A minibinder against the chemotaxis protein CheW

The target is the chemotaxis protein CheW from Campylobacterales.

Target sequence: MNFNIEDLDSDDMDDELFTISDAQQYFFFKSGGDIYALDVENVSEMIEYQDISKIPMMLPYIKGVTNIRGSIITVIDLLQRFNLGETKIGKKTSLVVMDSIALVIDEVHDVNTIADEDIKETLDFGFKIEKRFIKNMARYNDTYIAILNCDEVLNIDEISKIEGTS

Starting binder: MKRPVTLKNPDGSKLVHLKVKKKEKKDKKKKKKEYILRFDLELNDGDNPRYYVVDYRTPKPPEEITEKELKRIFKKAKKLVEKR

Backbone model:
Amino acid sequence: MNFNIEDLDSDDMDDELFTISDAQQYFFFKSGGDIYALDVENVSEMIEYQDISKIPMMLPYIKGVTNIRGSIITVIDLLQRFNLGETKIGKKTSLVVMDSIALVIDEVHDVNTIADEDIKETLDFGFKIEKRFIKNMARYNDTYIAILNCDEVLNIDEISKIEGTS
Amino acid sequence: MKRPVTLKNPDGSKLVHLKVKKKEKKDKKKKKKEYILRFDLELNDGDNPRYYVVDYRTPKPPEEITEKELKRIFKKAKKLVEKR
């Protein structure tokens, strides 16, 4: 005689064995040998790397523009945005489209859910990238992953950079 | 590190990832390991889905957990989340 799940009363299970946490979804990807995350809400789509039309006189991290389904999308090389070199184009190189801007990344990793309790402040972590690009750190699989500040990463405000604030 | 176990949502609506963490209890007198089964739940009760992580503690290794047991655990987890 087989047990049916409907015959097993789930109310016999002790509530204390369960821990419930509010959570959010994040898009995980690789760039420059590291894993980063983005709020999945900011991602319109992910596509294979495609031809980029270079535009002279743009900031170094702006790779150019490309046409995605009839829209002209500005393409940022994420590794150059981080000042960590240039992304090497390979078989897994992808574009992460966020509204009118796309990021070049080394490869798509996964879409994962992270409990809100695993989101940490950035104050006490050593950073490979500028702190302004980091929204939070997240504990994931016994390691810490930077959740990117999309507003800062995608900010191509030319006026403040051109006026020679360096 | 245990490999992840992925199960479909029994009601067919959302993907449930079953992730396993091995947790060693100091008080177990030298033997029993405790496992955490982590359920990624997506619930849609309005305009936008809401996401939860539900951890269930069990002495049973993930390889020994039957589909019937997983459905029962998931049913309880879903009830607890829906009460929030």
């Amino acid at each position: 005689m087989n047990f049916n799940i409907e015959d097993l009363d789930s109310d016999d299970m002790d509530d204390e064995l369960f821990t419930i946490s509010d959570a959010q979804q994040y898009f995980f990807f690789k760039s420059g040998g590291d894993i980063y995350a983005l709020d999945v809400e900011n991602v319109s789509e992910m596509i294979e790397y495609q031809d980029i039309s270079k535009i002279p006189m743009m900031l170094p991290y702006i790779k150019g523009v490309t046409n995605i389904r009839g829209s002209i999308i500005t393409v940022i090389d994420l590794l150059q945005r981080f000042n960590l070199g240039e992304t090497k184009i390979g078989k897994k190189t992808s574009l992460v489209v966020m509204d009118s801007i796309a990021l070049v990344i080394d490869e798509v990793h996964d879409v994962n859910t992270i409990a809100d309790e695993d989101i940490k402040e950035t104050l006490d972590f050593g950073f490979k990238i500028e702190k302004r690009f980091i929204k939070n750190m997240a504990r994931y699989n016994d390691t810490y992953i930077a959740i990117l500040n999309c507003d800062e990463v995608l900010n191509i405000d030319e006026i403040s950079k051109i006026e020679g604030t360096s | 590190m245990k490999r992840p176990v992925t199960l479909k949502n029994p009601d067919g609506s959302k993907l449930v990832h079953l992730k396993v963490k091995k947790k060693e209890k100091k008080d177990k007198k030298k033997k029993k390991k405790e496992y955490i089964l982590r359920f990624d739940l997506e619930l849609n009760d309005g305009d936008n889905p809401r996401y939860y992580v539900v951890d269930y503690r069990t002495p049973k290794p993930p390889e020994e957990i039957t589909e019937k047991e997983l459905k029962r655990i998931f049913k309880k987890a879903k009830k607890l989340v829906e009460k929030r």

All structures and outcomes here are computed predictions and may not reflect real binding.

The first round makes three replacements in the binder: Y51L, Y56W and K76Y. Y51 pairs its backbone with target A23 and hydrogen-bonds to Q25, Y56 lies against target M13, L17 and F18, and K76 forms a salt bridge with target D15. The predicted verdict is destabilizing for binding, so the starting design remains the parent, the best design so far, on which each round builds. The pose shifts, L51 loses the bond to Q25, and W56 leaves M13. Y76 hydrogen-bonds to M13 and D15, but a neutral ring cannot keep the salt bridge. Any of these losses could matter.

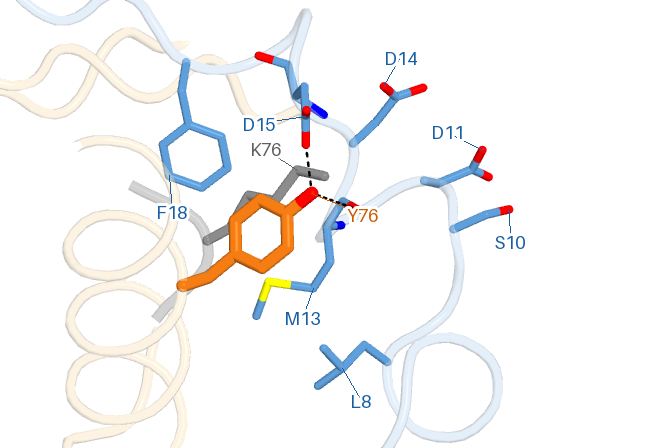
K76Y near target M13, D14, D15 and F18, with the old side chain gray, the new one orange and target residues blue. The close-ups each come from a single predicted structure, whose polar contacts are dashed; the discussion ignores those that don't recur across predictions.

Next come K68R and R72M on the binder's helix, where K68 has no lasting contact and R72 only grazes target S10 and M13. Predicted binding versus the parent is about equivalent, and neither is kept. Both new side chains reach target L8, which apparently adds little.

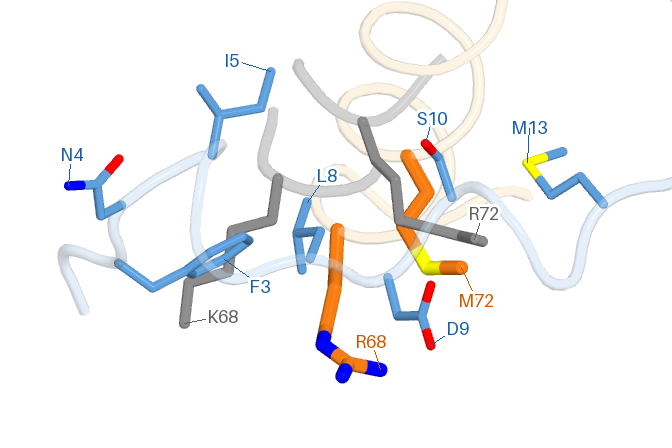
R72M and K68R near target L8, D9, S10 and M13.

Round three combines Y51E, Y56F and E69Q. The binder's two tyrosines sit on one strand, by target Q25 and F18 respectively, while helical E69 makes no regular contact. This variant is predicted to show weaker binding than the parent. The pose moves, and although F56 and Q69 pick up target L8, E51 abandons Q25 altogether. That loss is a plausible cause, though it is not isolated.

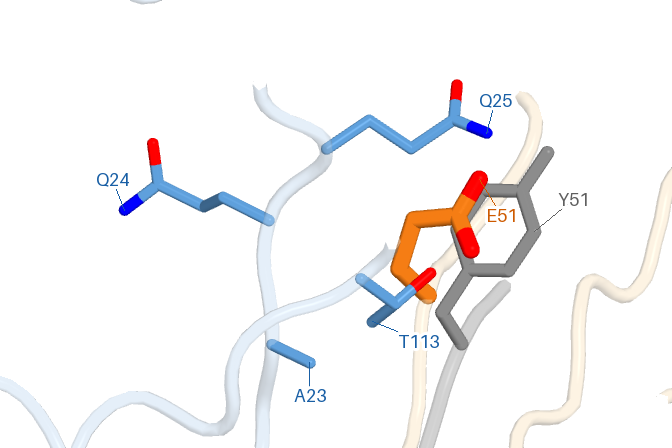
Y51E beside target A23, Q24, Q25 and T113.

Round four tries K19Q, V54Q and A77F. Binder K19 brushes target N112 and Y140, V54 on the strand rests on target I20, and A77 on the helix meets target F18. In the prediction the variant performs far worse than the parent, with no reliable pose. I would suspect the polar glutamine and bulky phenylalanine, each replacing a small side chain at a hydrophobic contact.

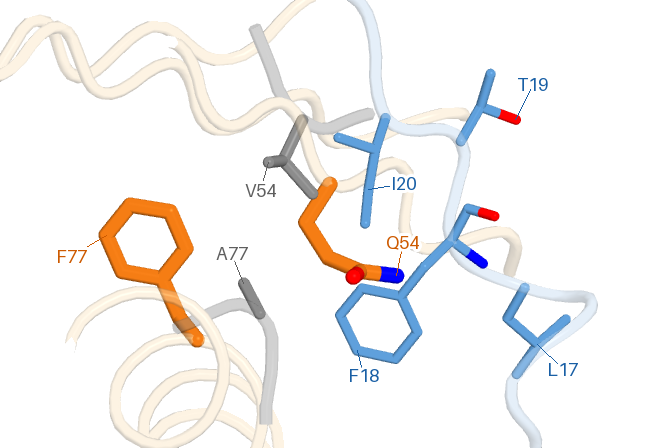
V54Q and A77F overlaid on the parent's pose, near target F18 and I20.

Round five brings V54Y, K79R and R84E. Binder V54 and R84 both touch target I20, R84 also pairs with D22, and K79 skims S10. With these replacements, the modelled association seems to deteriorate severely, and the binder cannot be placed with confidence. Tyrosine may crowd I20, and glutamate would put a negative charge next to D22.

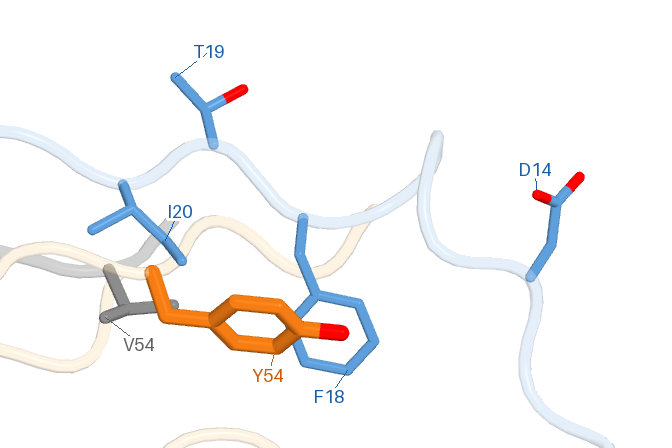
V54Y overlaid on the parent's pose, near target F18, T19 and I20.

R72Y and K79N then alter two binder helix residues that lie just within reach of target S10. The computed verdict is neutral for binding, and the parent stays. Y72 finds target I5 and N79 holds no contact, suggesting that these positions are peripheral.

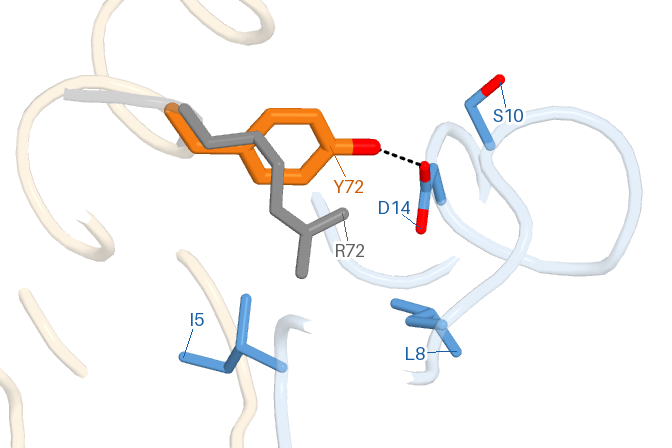
R72Y near target I5, L8, S10 and D14, with the old binder overlaid on the new pose.

Round seven makes Y52N, V53T and V81A. On the binder's strand, Y52 lies against target D22, and V53 pairs backbones with S21 while touching A115. Helical V81 contacts target I20. Relative to the parent, predicted binding is far weaker. N52 hydrogen-bonds to S21 and D22, T53 keeps valine's contacts, and A81 nearly lets go of I20. The pose shifts, bringing binder D55 close to the like charge of target E117. The new hydrogen bonds may not make up for lost nonpolar surface.

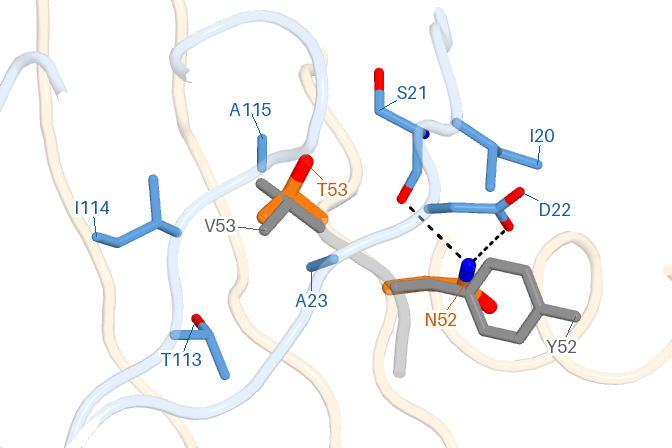
V53T and Y52N near target I20, S21, D22 and A115.

Round eight pairs D40F with K79R. D40, on a neighboring binder strand, touches target T113, and K79 is at the fringe by target S10. The variant is expected to bind much more weakly than the parent. R79 gains a salt bridge with target D11 and F40 reaches Q25, but the pose changes: binder Y51 loses its bond to Q25, and V53 comes off A115. The new ring probably intrudes on the space Y51 needs.

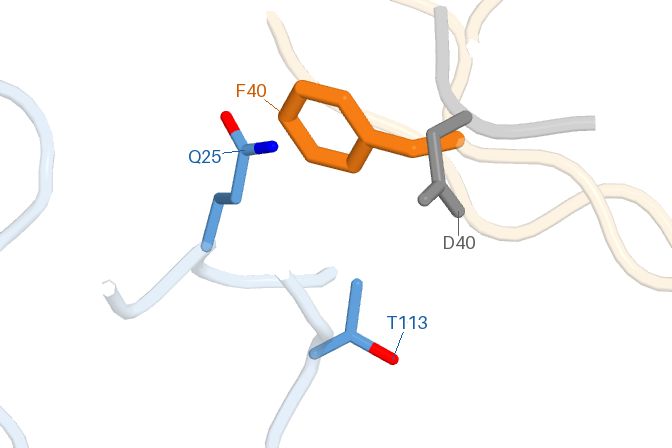
D40F beside target Q25 and T113.

K68V, K79E and L80M all fall on the binder's helix, where only L80 of the three has a firm contact, with target F18. The modelled variant performs on par with the parent and is not retained. V68 and E79 stay clear of the target, while M80 spreads over D15, F18 and I20. Flexible, nonpolar methionine looks like an adequate stand-in for leucine.

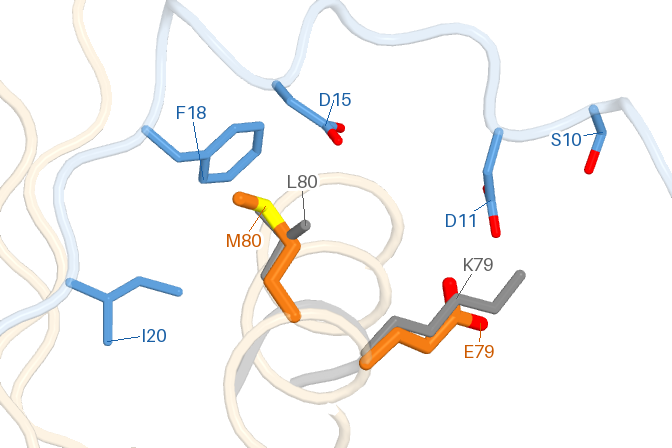
L80M and K79E near target D11, D15, F18 and I20.

Round ten introduces N48K and D55E. Binder N48 is in a loop with no persistent target contact, and D55 pairs its backbone with target T19. With this pair, the predicted association seems to improve, and the variant becomes the parent. K48 still makes no contact and E55 keeps the same backbone bond. Elsewhere, binder R38 gains a hydrogen bond to the backbone of target T113, R57 bonds to T19, and Y51 reaches Q24. The strands may settle together better, but the replaced residues' own contacts do not explain the gain.

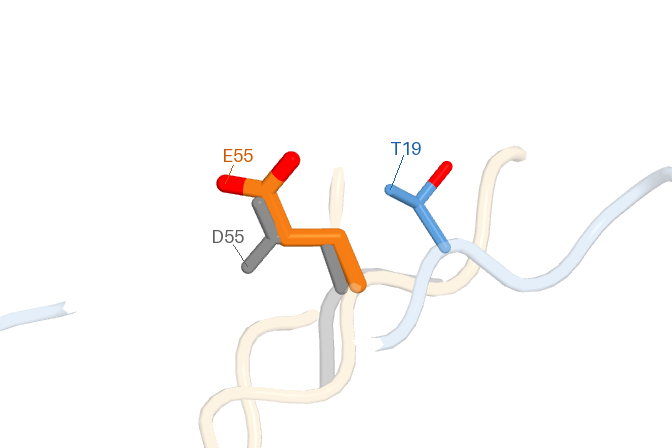
D55E beside target T19.

Y51F and Y52N follow, changing the binder tyrosines that contact target Q25 and D22. The predicted verdict is destabilizing for binding, and both are dropped. F51 still lies against A23 and Q25 but has no hydroxyl to bond with Q25. N52 again trades ring packing for hydrogen bonds to S21 and D22. Both changes echo earlier setbacks, and either could be responsible.

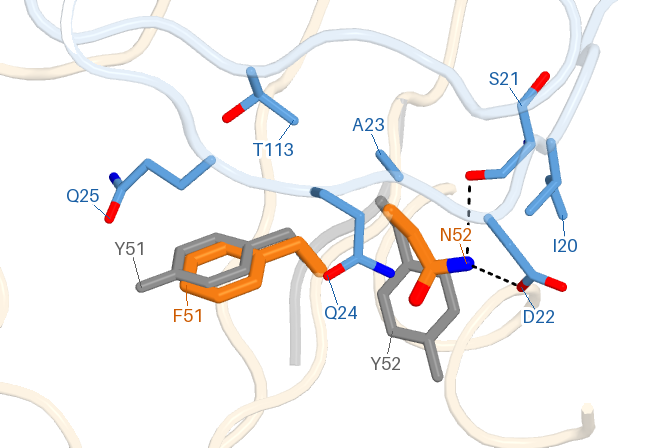
Y51F and Y52N along target I20 to Q25.

Round twelve combines N9D, Y52F and V81A. Binder N9 makes no stable contact, Y52 rests on target D22, and V81 on target I20. Computed binding is stronger than the parent's, and all three are carried forward. F52 now covers I20, S21 and D22, while A81 hardly reaches I20 and the binder's new D9 stays off the interface. Binder V54 adds target F18, and R84 bonds to the backbone of I20. The smaller alanine may let the ring settle onto I20, though the credit cannot be divided. V81A was also in round seven, so its effect there was either outweighed or dependent on its neighbors.

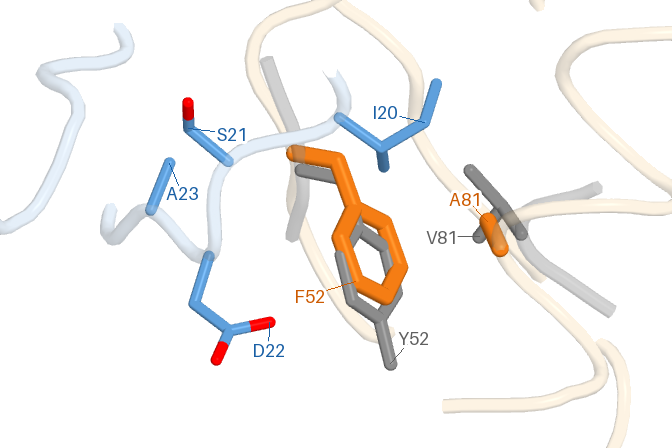
Y52F and V81A near target I20, S21, D22 and A23.

M1G, K21I and D45F replace binder residues that make no sustained contact with the target. The variant is expected to bind about as well as the parent, which stands. The new residues make no contact either, so the added hydrophobic side chains likely have nothing to work on.

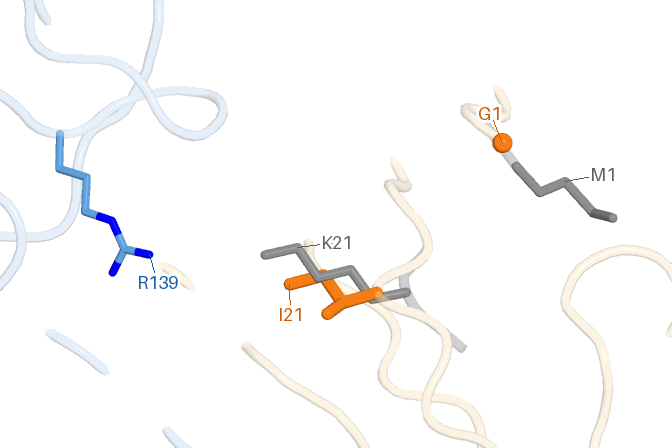
K21I and M1G, shown with target R139.

Round fourteen tries D40T, V54I and Y56W. Binder D40 touches target T113, V54 sits on F18 and I20, and Y56 on M13, L17 and F18. The variant is predicted to perform worse than the parent. Each new residue keeps those partners, yet binder A77 loses F18, L80 loses I20, and R84 loses its backbone bond to I20. Extra bulk on the strand may be lifting the helix away.

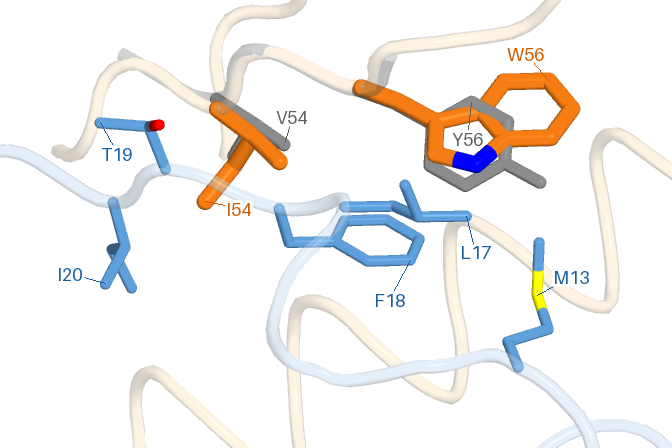
Y56W and V54I near target M13, L17, F18 and I20.

Round fifteen makes Y51H, V53T and A81V, the last a reversion. Binder Y51 bonds to target Q25, V53 touches A115, and A81 is at the margin of I20. With these, the computed association seems to deteriorate, and the parent is unchanged. V81 regains I20, but binder A77 slips off F18, H51 makes no bond to Q25, and T53 sets a hydroxyl by nonpolar A115. Every replacement of Y51 has lost that bond and fared worse, though always in company.

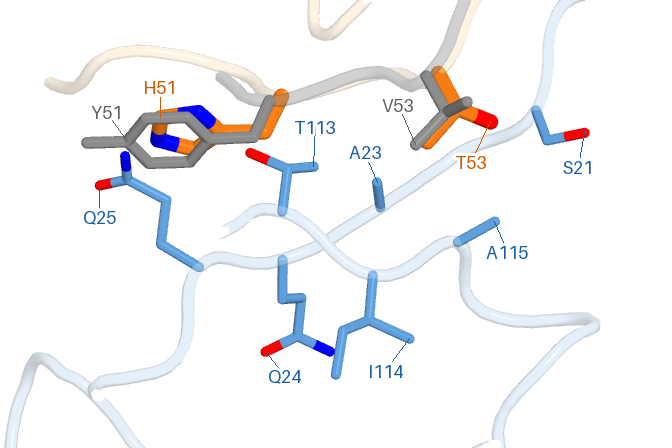
Y51H and V53T near target S21, A23, Q25 and A115.

Next are K19H, V53I and L80F. Binder K19 grazes target Y140 and N141, V53 meets S21 and A115, and L80 spans D15, F18 and I20. The modelled verdict is destabilizing for binding, so none is kept. H19 has no contact, and I53 adds A23, T113 and I114. However, F80 loses I20, binder A77 loses F18, and R84 loses its backbone bond to I20. Larger side chains again appear to disturb the helix's seating.

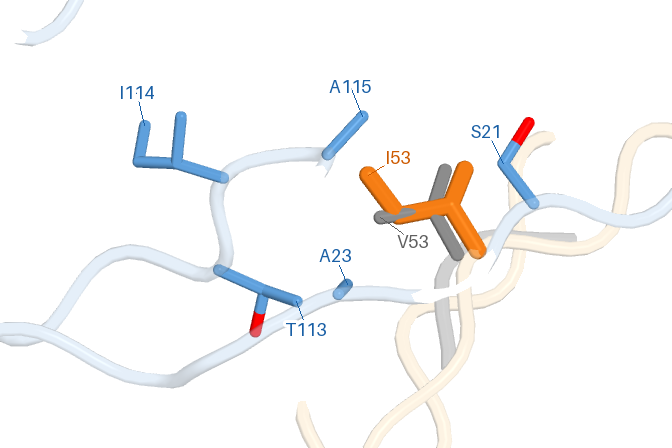
V53I beside target S21, A23, T113, I114 and A115.

Round seventeen makes I73M, A77F and R84K. Binder I73 and A77 both touch target F18, while R84 lies on I20, bonds to its backbone and pairs with D22. Versus the parent, predicted binding is weaker, and the replacements are discarded. M73 moves from F18 to M13, F77 stays on F18, and binder V54 loses that contact. K84 keeps only the salt bridge, which suggests that arginine offers more here than charge.

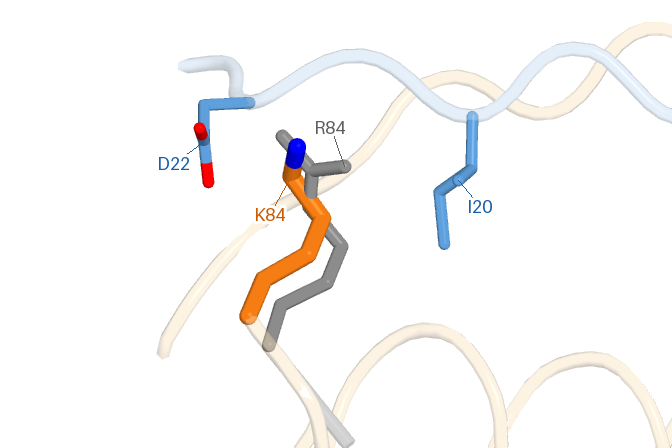
R84K beside target I20 and D22.

The best design overall comes from round twelve and carries N9D, N48K, Y52F, D55E and V81A. Its interface is confidently modelled, and it is predicted to bind far better than the start.

Final binder: MKRPVTLKDPDGSKLVHLKVKKKEKKDKKKKKKEYILRFDLELNDGDKPRYFVVEYRTPKPPEEITEKELKRIFKKAKKLAEKR

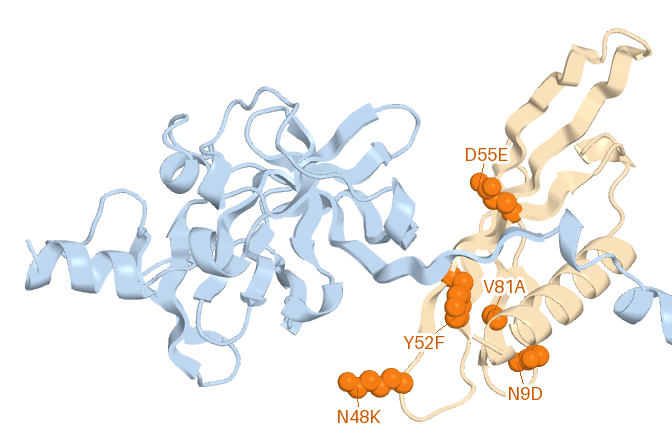
The final complex, with the target pale blue, the binder pale orange and side chains that differ from the start as orange spheres.

The predictions favor a binder strand whose positions 51, 53, 55 and 57 pair backbones with target A23, S21, T19 and L17, backed by a helix that closes over target F18 and I20. Along the strand they favor tyrosine at 51 to bond with Q25, phenylalanine at 52, compact valines at 53 and 54, glutamate at 55 and tyrosine at 56. On the helix, nonpolar I73, small A77 and leucine or methionine at 80 cover F18, with alanine preferred at 81 alongside F52. K76 and the terminal R84 supply positive charge for target D15 and D22.

They disfavor a bulky ring at binder position 40, asparagine at 52, larger or polar side chains at 53 and 54, enlargement at 56 or 77, and giving up the arginine at 84. Extra contacts around target I5 and L8 bring no predicted gain. Since every replacement was tried alongside others, these preferences are inferences from combinations.